User: A methionine sits amid the largely helical site on my target, 5-carboxymethyl-2-hydroxymuconate Delta-isomerase.

Target: MPHFIVECSDNIREEADLPGLFAKVNPTLAATGIFPLAGIRSRVHWVDTWQMADGQHDYASVHMTLKIGAGRSLESRQQAGEMLFELIKTHFAALMESRLLALSFEIEELHPTLNFKQNNVHALFK

Starting minibinder: HLSSASNARFLQNIYFLLAVMKRHGVSSEERLKVIKKAKKEGKSLAQIYALLMVLADDKVLEDMNSKSPEEIEALAKDFKNNDDKEQVRLLQ

Predicted starting complex, target first:
């Protein structure tokens, strides 16, 4: 069950257009055929307290994590990461040109056995 | 490197996306430009899907999200068999 989680400095709330990013990330993950759409959950945690580098400029940061179930090969995870990073790079391209911005993205695995779930949204997407 | 089954799924989803984009006025030239560049760069079908998704505006996304699995399969099959042969050829 994938979680796409964004930690974003709050000085770019409007410019980051995270709803626009999520609208593309979720269908793209579903297109792999291994992530049911109803299980994909994308969200942002706005950060109101941060310092990048020397703290002397209006820096911005976006750190993204895709958390997926354990047991997939490194090659499979690499391919999913490369796929999503195409969207991420393009989405933030204009902002990268207009601001001092750091982007980072990684894939993590959920615990292989201590992973408890209940989700009634699946019924809407047979 | 994706498996044969995974490639078939991405091909179906790419054909579906191209069909919806055509319905909403994304030109054959725009779609083909993305596909040709991605193929020249050696990108996977998964990466091609993501790059085509860059062209999707809100109307395309909304239309895609409204389709049942059966409608997705039908639109993908129709595009593969009856539409822009150059796009289909490059993806195969």
């Amino acid at each position: 069950m994938p979680h796409f989680i964004v930690e974003c400095s709050d000085n770019i709330r409007e410019e980051a257009d995270l709803p626009g990013l999520f609208a593309k990330v979720n269908p793209t993950l579903a297109a792999t055929g291994i992530f049911p759409l109803a299980g994909i959950r994308s969200r942002v945690h706005w950060v109101d307290t941060w310092q990048m580098a020397d703290g002397q400029h209006d820096y911005a940061s976006v750190h993204m994590t895709l958390k997926i179930g354990a047991g997939r090969s490194l090659e499979s995870r690499q391919q999913a990461g490369e796929m999503l990073f195409e969207l991420i790079k393009t989405h933030f391209a204009a902002l990268m040109e207009s601001r001092l911005l750091a982007l980072s993205f990684e894939i993590e695995e959920l615990h292989p056995t201590l992973n408890f779930k209940q989700n009634n949204v699946h019924a809407l997407f047979k | 490197h994706l498996s044969s089954a995974s490639n078939a799924r991405f091909l179906q989803n790419i054909y579906f996306l191209l069909a919806v984009m055509k319905r909403h006025g994304v030109s054959s030239e725009e779609r083909l430009k993305v596909i040709k560049k991605a193929k020249k760069e050696g990108k996977s079908l998964a990466q091609i899907y993501a790059l085509l998704m860059v062209l999707a505006d809100d109307k395309v996304l909304e239309d895609m999200n409204s389709k049942s699995p059966e409608e997705i399969e039908a639109l993908a099959k129709d595009f593969k068999n009856n539409d822009d042969k150059e796009q289909v050829r490059l993806l195969q």

Model: The structures and outcomes here all come from computation, not experiment. Each round compares binder mutations with the reference, the best design so far.

User: In binder helix 3, Tyr49 touches target Thr28 and Ala31, and Val54 meets target Lys24 and Thr90. Is Y49W/V54S predicted to bind more strongly?

Model: No, equivalently, so the start remains the reference. Trp49 adds a hydrogen bond to target Thr28 and Ser54 keeps valine's contacts, but packing lost elsewhere may offset any gain.

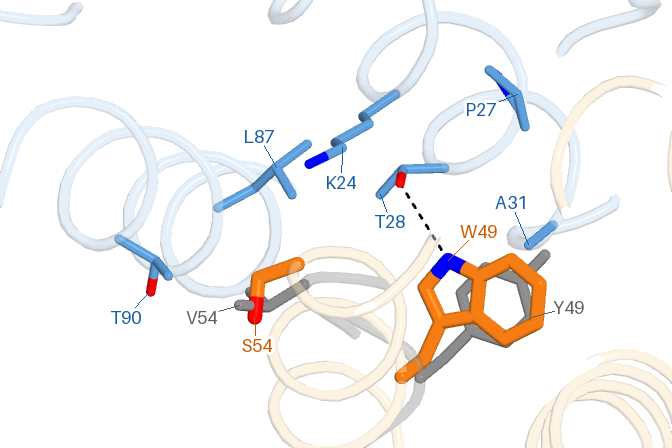
Y49W/V54S, with old side chains gray, new ones orange, and target residues including Lys24, Thr28 and Thr90 blue. The close-ups each come from a single predicted structure, whose polar contacts are dashed; only those that persist from model to model count as bonds in the text.

User: Binder Arg9, in helix 1, touches target Thr32 and Gly33, and Leu51, in helix 3, touches target Glu86. Does R9F/L51A/V54E leave predicted binding intact?

Model: Yes, and improves it greatly, becoming the reference. The pose shifts: Phe9 lies against target Thr32 and Gln79, Glu54 forms a salt bridge with target Lys24, and Ala51 makes no steady contact. Aromatic packing and charge pairing plausibly help, though no mutation is isolated.

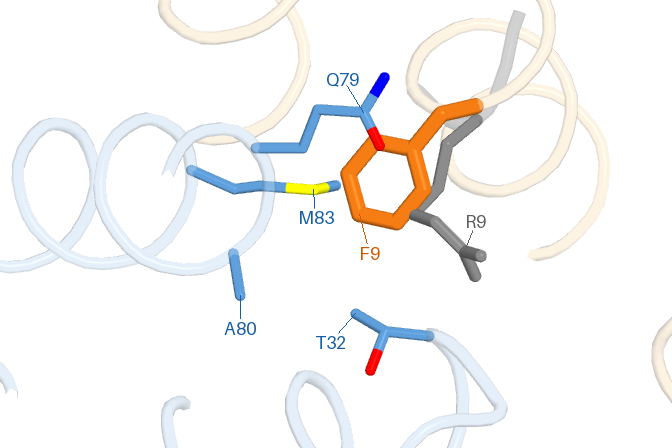
R9F near target Thr32 and Gln79, with the old binder laid onto the new pose.

User: Binder Phe10 touches target Gln79, Glu82 and Met83; Tyr49 meets target Thr28, Met83 and Leu87; Leu61, in helix 4, touches target Ala23 and Lys24. Would F10I/Y49A/L61G be expected to raise or lower binding?

Model: Lower it sharply, most likely. No reliable pose emerges, perhaps because shrinking three large side chains removes too much packing.

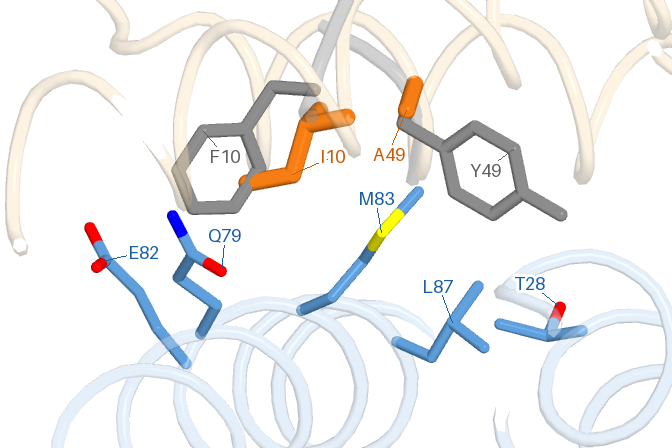
F10I/Y49A near target Thr28 and Met83, with the variant laid onto the earlier pose.

User: Binder Ala50 rests against target Glu86 and Leu87. Is F10I/A50L a stronger binder in the predictions?

Model: No, far weaker. Ile10 retains only target Met83, while Leu50 reaches target Lys24, Leu87 and Thr90 in a shifted pose. Leucine may be too bulky where the helices approach closely.

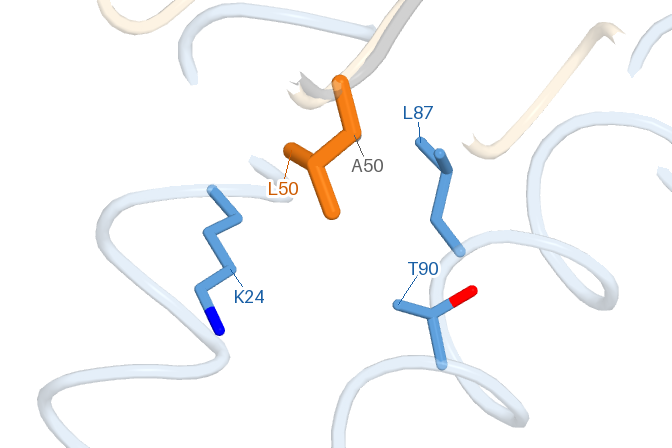
A50L near target Lys24, Leu87 and Thr90, with the old binder laid onto the new pose.

User: Binder Asn65, in helix 4, touches target Pro27 and Leu37. Does modelled binding survive F10P/L61I/N65F?

Model: No, it suffers badly. Phe65 adds target Asn26, but Ile61 only grazes the surface and Pro10 keeps just target Met83. Proline may also strain helix 1.

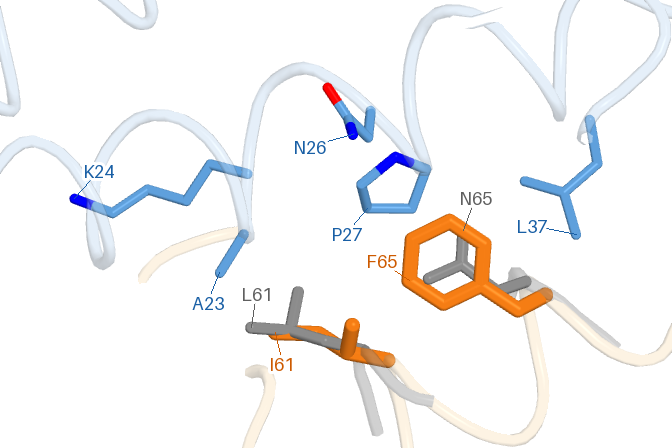
L61I/N65F beside target Ala23, Asn26, Pro27 and Leu37.

User: Binder Met64, also in helix 4, touches target Pro27. Which way should F10I/M64F move predicted binding?

Model: Far down. Phe64 adds target Ala31, but binder Phe16 loses it, and Ile10 again drops target Gln79 and Glu82. The recurring F10I is the likelier cause.

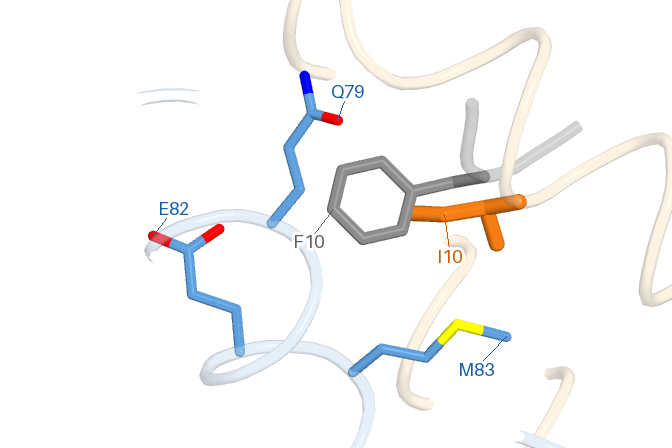
F10I beside target Gln79, Glu82 and Met83.

User: Binder Phe9 touches target Thr32 and Gln79, and Ile72, in helix 5, touches target Ala31. Is F9L/I72V predicted to be stronger?

Model: No, weaker. Both keep their partners, so the contacts don't explain it; the smaller side chains may bury less surface.

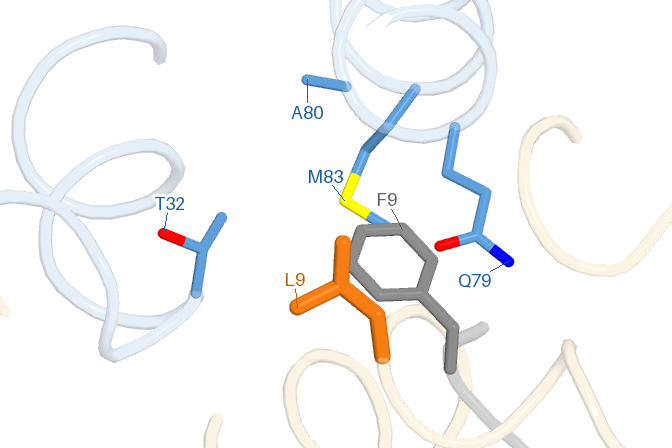
F9L beside target Thr32 and Gln79.

User: Binder Glu54 pairs with target Lys24. Does F9Y/E54D leave computed binding intact?

Model: No, it impairs it severely. Tyr9 keeps phenylalanine's partners and adds target Met83, but Asp54 loses the salt bridge. Aspartate seems too short, though tyrosine's hydroxyl could also cost something.

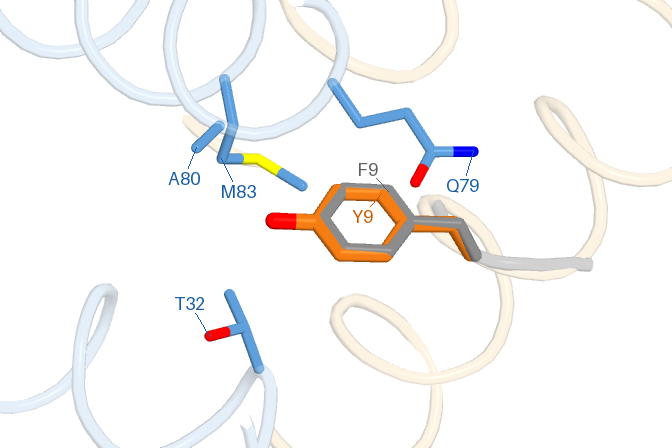
F9Y beside target Thr32, Gln79 and Met83.

User: Binder Gln47, in helix 3, touches target Glu86, and Ile72 still meets target Ala31. Would Q47N/I72R be expected to raise or lower binding?

Model: Neither, so the reference stays. Asn47 hydrogen-bonds to target Glu86, and Arg72 to the backbone of target Ala30. Such bonds may merely replace those made with water.

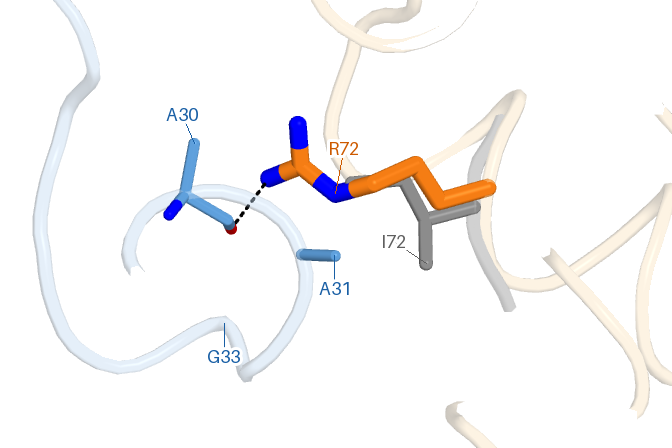
I72R beside target Ala30, Ala31 and Gly33.

User: Is F10M/L61Q/I72L, which changes three hydrophobic contact residues, a stronger predicted binder?

Model: No, much weaker. Met10 loses target Glu82, Gln61 loses target Lys24, and Leu72 keeps target Ala31. Flexible methionine and polar glutamine probably pack less well than the originals.

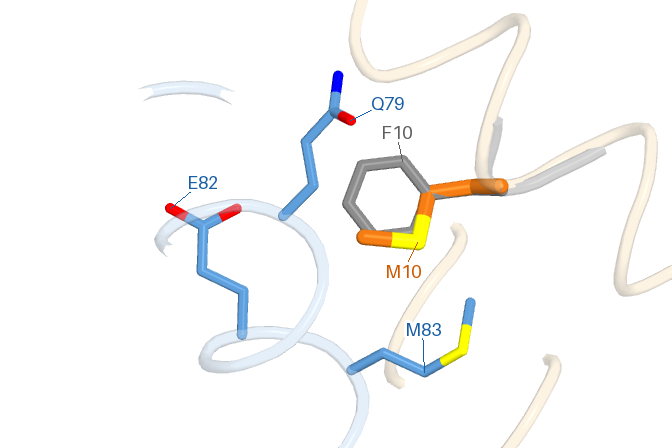
F10M beside target Gln79, Glu82 and Met83.

User: F9R/F10N/E54S replaces both rings on target Gln79 and the partner of target Lys24. Does predicted binding hold?

Model: No, it weakens. Arg9 and Ser54 only brush the target, and the salt bridge disappears. New hydrogen bonds, from Asn10 to target Gln79 and binder Ser6 to target Glu75, may partly compensate.

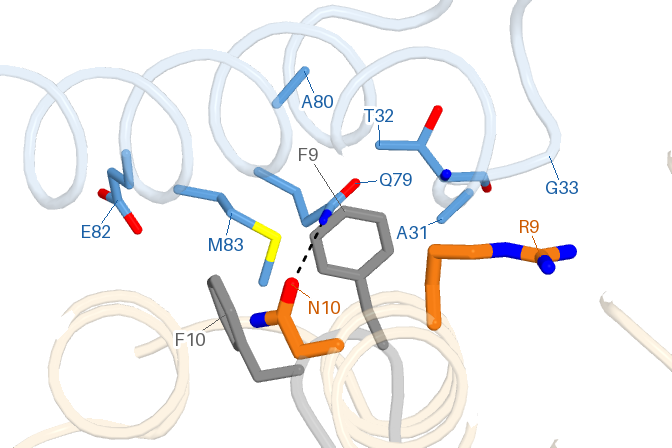
F9R/F10N beside target Thr32, Gln79 and Met83.

User: Binder His24, in helix 1, has no steady partner, while Asn65 touches target Pro27 and Leu37. Would H24N/N65A raise or lower modelled binding?

Model: Neither, most likely, and the reference stands. Asn24 stays off the interface and Ala65 keeps both contacts, suggesting the amide at 65 is dispensable.

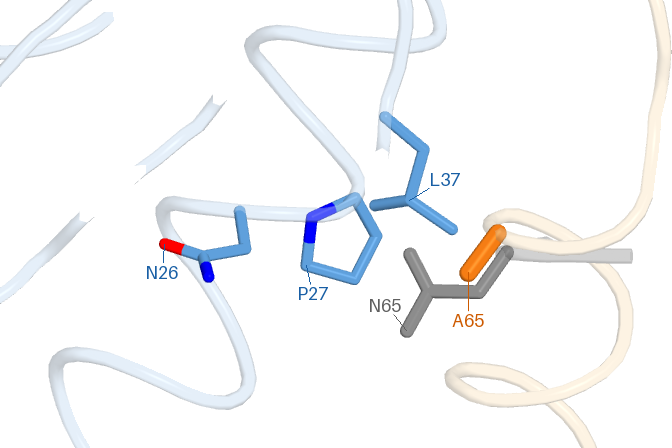
N65A beside target Pro27 and Leu37.

User: Binder Gln12, in helix 1, also lacks a steady partner. Is Q12R/N65Q predicted to be stronger?

Model: Yes, stronger, and it becomes the reference. Arg12 hydrogen-bonds to the backbone of target Ala31 and Thr32, while Gln65 keeps asparagine's partners. Arginine's long reach toward backbone carbonyls is the likelier explanation, though the mutations come together.

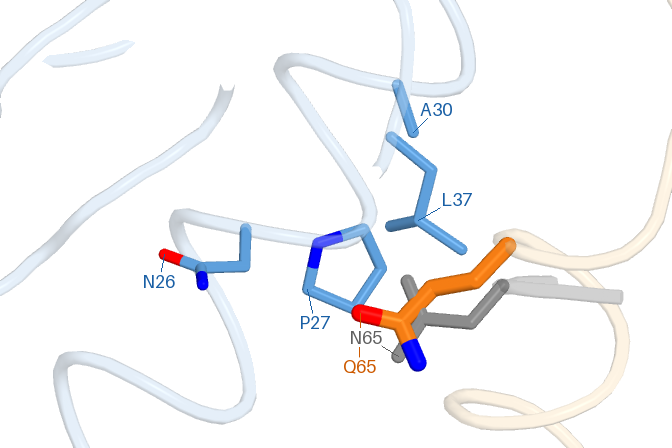
N65Q beside target Pro27, Ala30 and Leu37.

User: Binder Phe9 and Phe10 now both touch target Gln79 and Met83, and Leu61 touches target Ala23 and Pro27. Does F9I/F10W/L61K leave predicted binding intact?

Model: No, it impairs it greatly. The pose shifts, Ile9 barely reaches the target, Trp10 keeps only target Met83, and Lys61 only target Ala23. Shape seems to matter here beyond hydrophobicity alone.

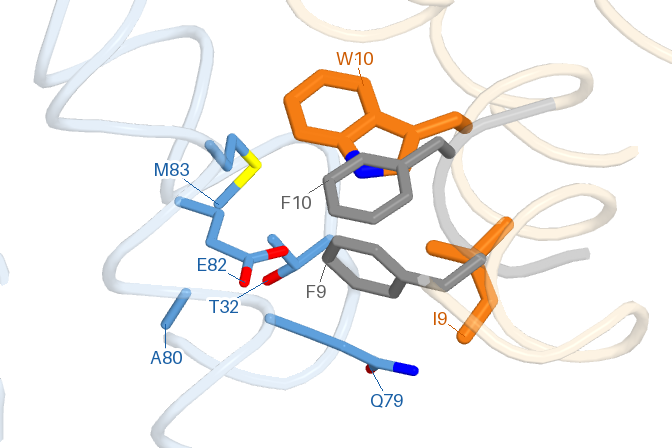
F9I/F10W beside target Gln79 and Met83.

User: F10Y/R12F alters a ring on target Met83 and the arginine holding the target backbone. Would you expect binding to rise or fall?

Model: The prediction is a fall. Tyr10 keeps its packing and hydrogen-bonds to target Glu82, but Phe12 only skims target Ala31. Losing arginine's hydrogen bonds may outweigh the new one.

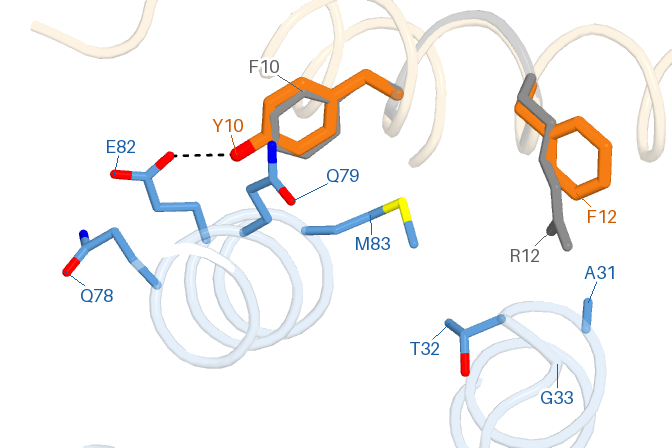
F10Y/R12F beside target Ala31, Thr32, Glu82 and Met83.

User: Binder Tyr49 hydrogen-bonds to target Thr28 and, like Ala50, touches target Leu87. Is Y49F/A50G computed to be stronger?

Model: No, weaker. Phe49 cannot make that bond, and both positions lose target Leu87. Glycine may also loosen helix 3.

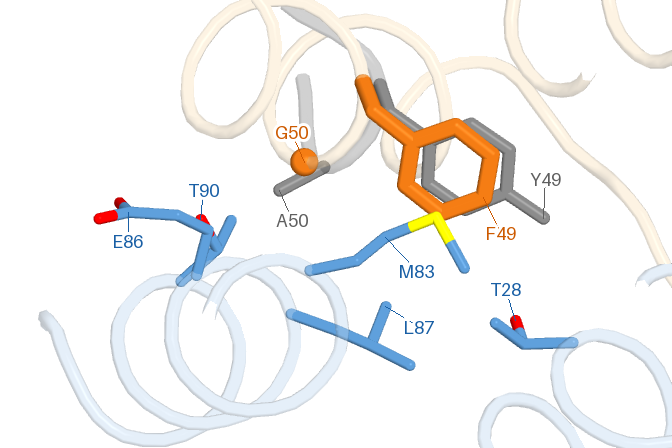
Y49F/A50G beside target Thr28, Glu86 and Leu87.

User: Binder Asn82, in helix 5, has no steady contact, unlike Arg12 and Gln65. Does R12Q/Q65A/N82D preserve predicted binding?

Model: No, it impairs it. Gln12 loses the backbone bonds, Ala65 keeps its partners, and Asp82 gains none. Since alanine at 65 is tolerated in an earlier round, losing arginine is the probable cause.

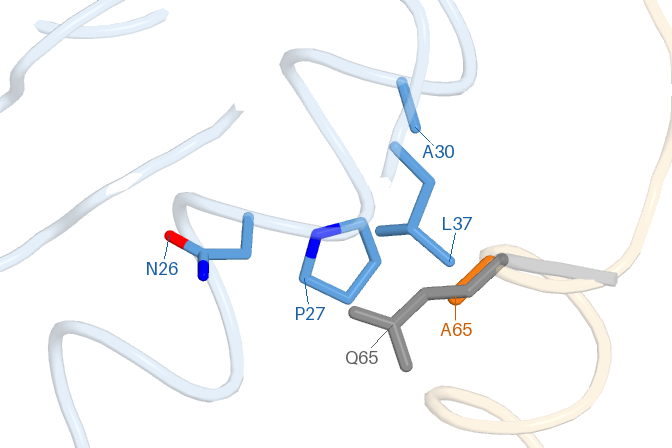
Q65A beside target Pro27 and Leu37.

User: Binder Gln47 touches target Glu86, and Gln65 touches target Pro27 and Leu37. Would Q47N/Q65N be expected to raise or lower binding?

Model: Neither, so the reference is kept. Asn47 hydrogen-bonds to target Glu86 and Asn65 keeps both partners, although binder Arg12 loses its bond to target Thr32. This suggests Gln65 contributes little to the Q12R/N65Q gain.

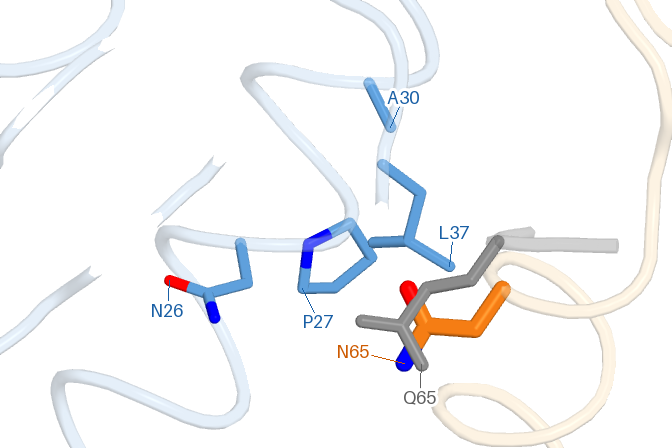
Q65N beside target Pro27 and Leu37.

User: In binder helix 3, Met53 touches target Lys24 and shares target Leu87 with Ala50. Is A50N/M53L/I72L a stronger predicted binder?

Model: No, far weaker. Asn50 hydrogen-bonds to target Thr90 and Leu72 keeps target Ala31, but Leu53 loses target Lys24, and binder Tyr49 loses its hydrogen bond and its contact with target Leu87. Reshaping this close-packed face may displace the tyrosine.

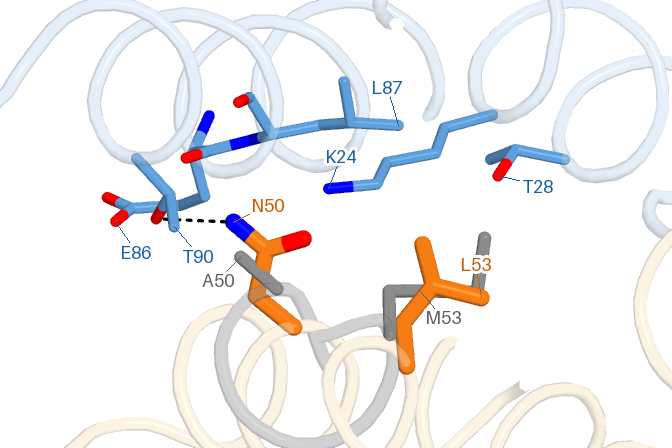
A50N/M53L beside target Lys24, Leu87 and Thr90.

User: Which design comes out best?

Model: The one carrying R9F/Q12R/L51A/V54E/N65Q, with a confidently modelled interface and far better predicted binding than the start: HLSSASNAFFLRNIYFLLAVMKRHGVSSEERLKVIKKAKKEGKSLAQIYAALMELADDKVLEDMQSKSPEEIEALAKDFKNNDDKEQVRLLQ

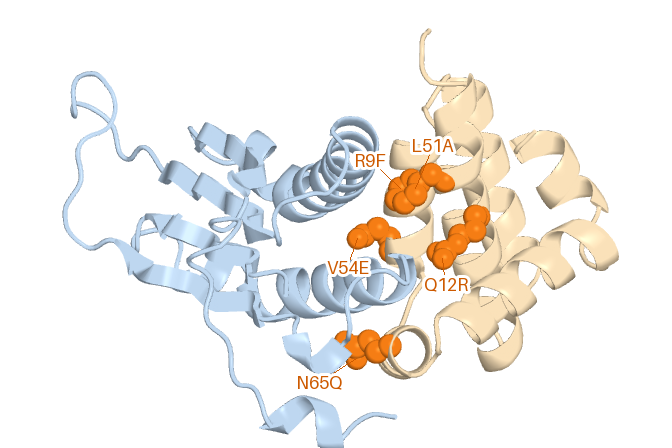
The final complex, with the target pale blue, the binder pale orange, and side chains that differ from the start as orange spheres.

User: What does this target want from a binder?

Model: The predictions favor hydrophobic packing around target Met83 and Leu87, flanked by polar side chains long enough to reach their partners. Because mutations come in groups, each preference is an inference.

On binder helix 1, that means phenylalanines at 9 and 10 against target Gln79 and Met83, and arginine at 12 for the backbone around target Ala31. On helix 3, it means tyrosine at 49 bonding to target Thr28, a small alanine at 50, methionine at 53, and glutamate at 54 pairing with target Lys24. Leucine suits binder position 61, while 47, 65 and 72 tolerate some variety.

The predictions argue against replacing either phenylalanine, shortening binder Glu54, putting glycine or anything larger than alanine at 50, or giving up close packing for an extra hydrogen bond.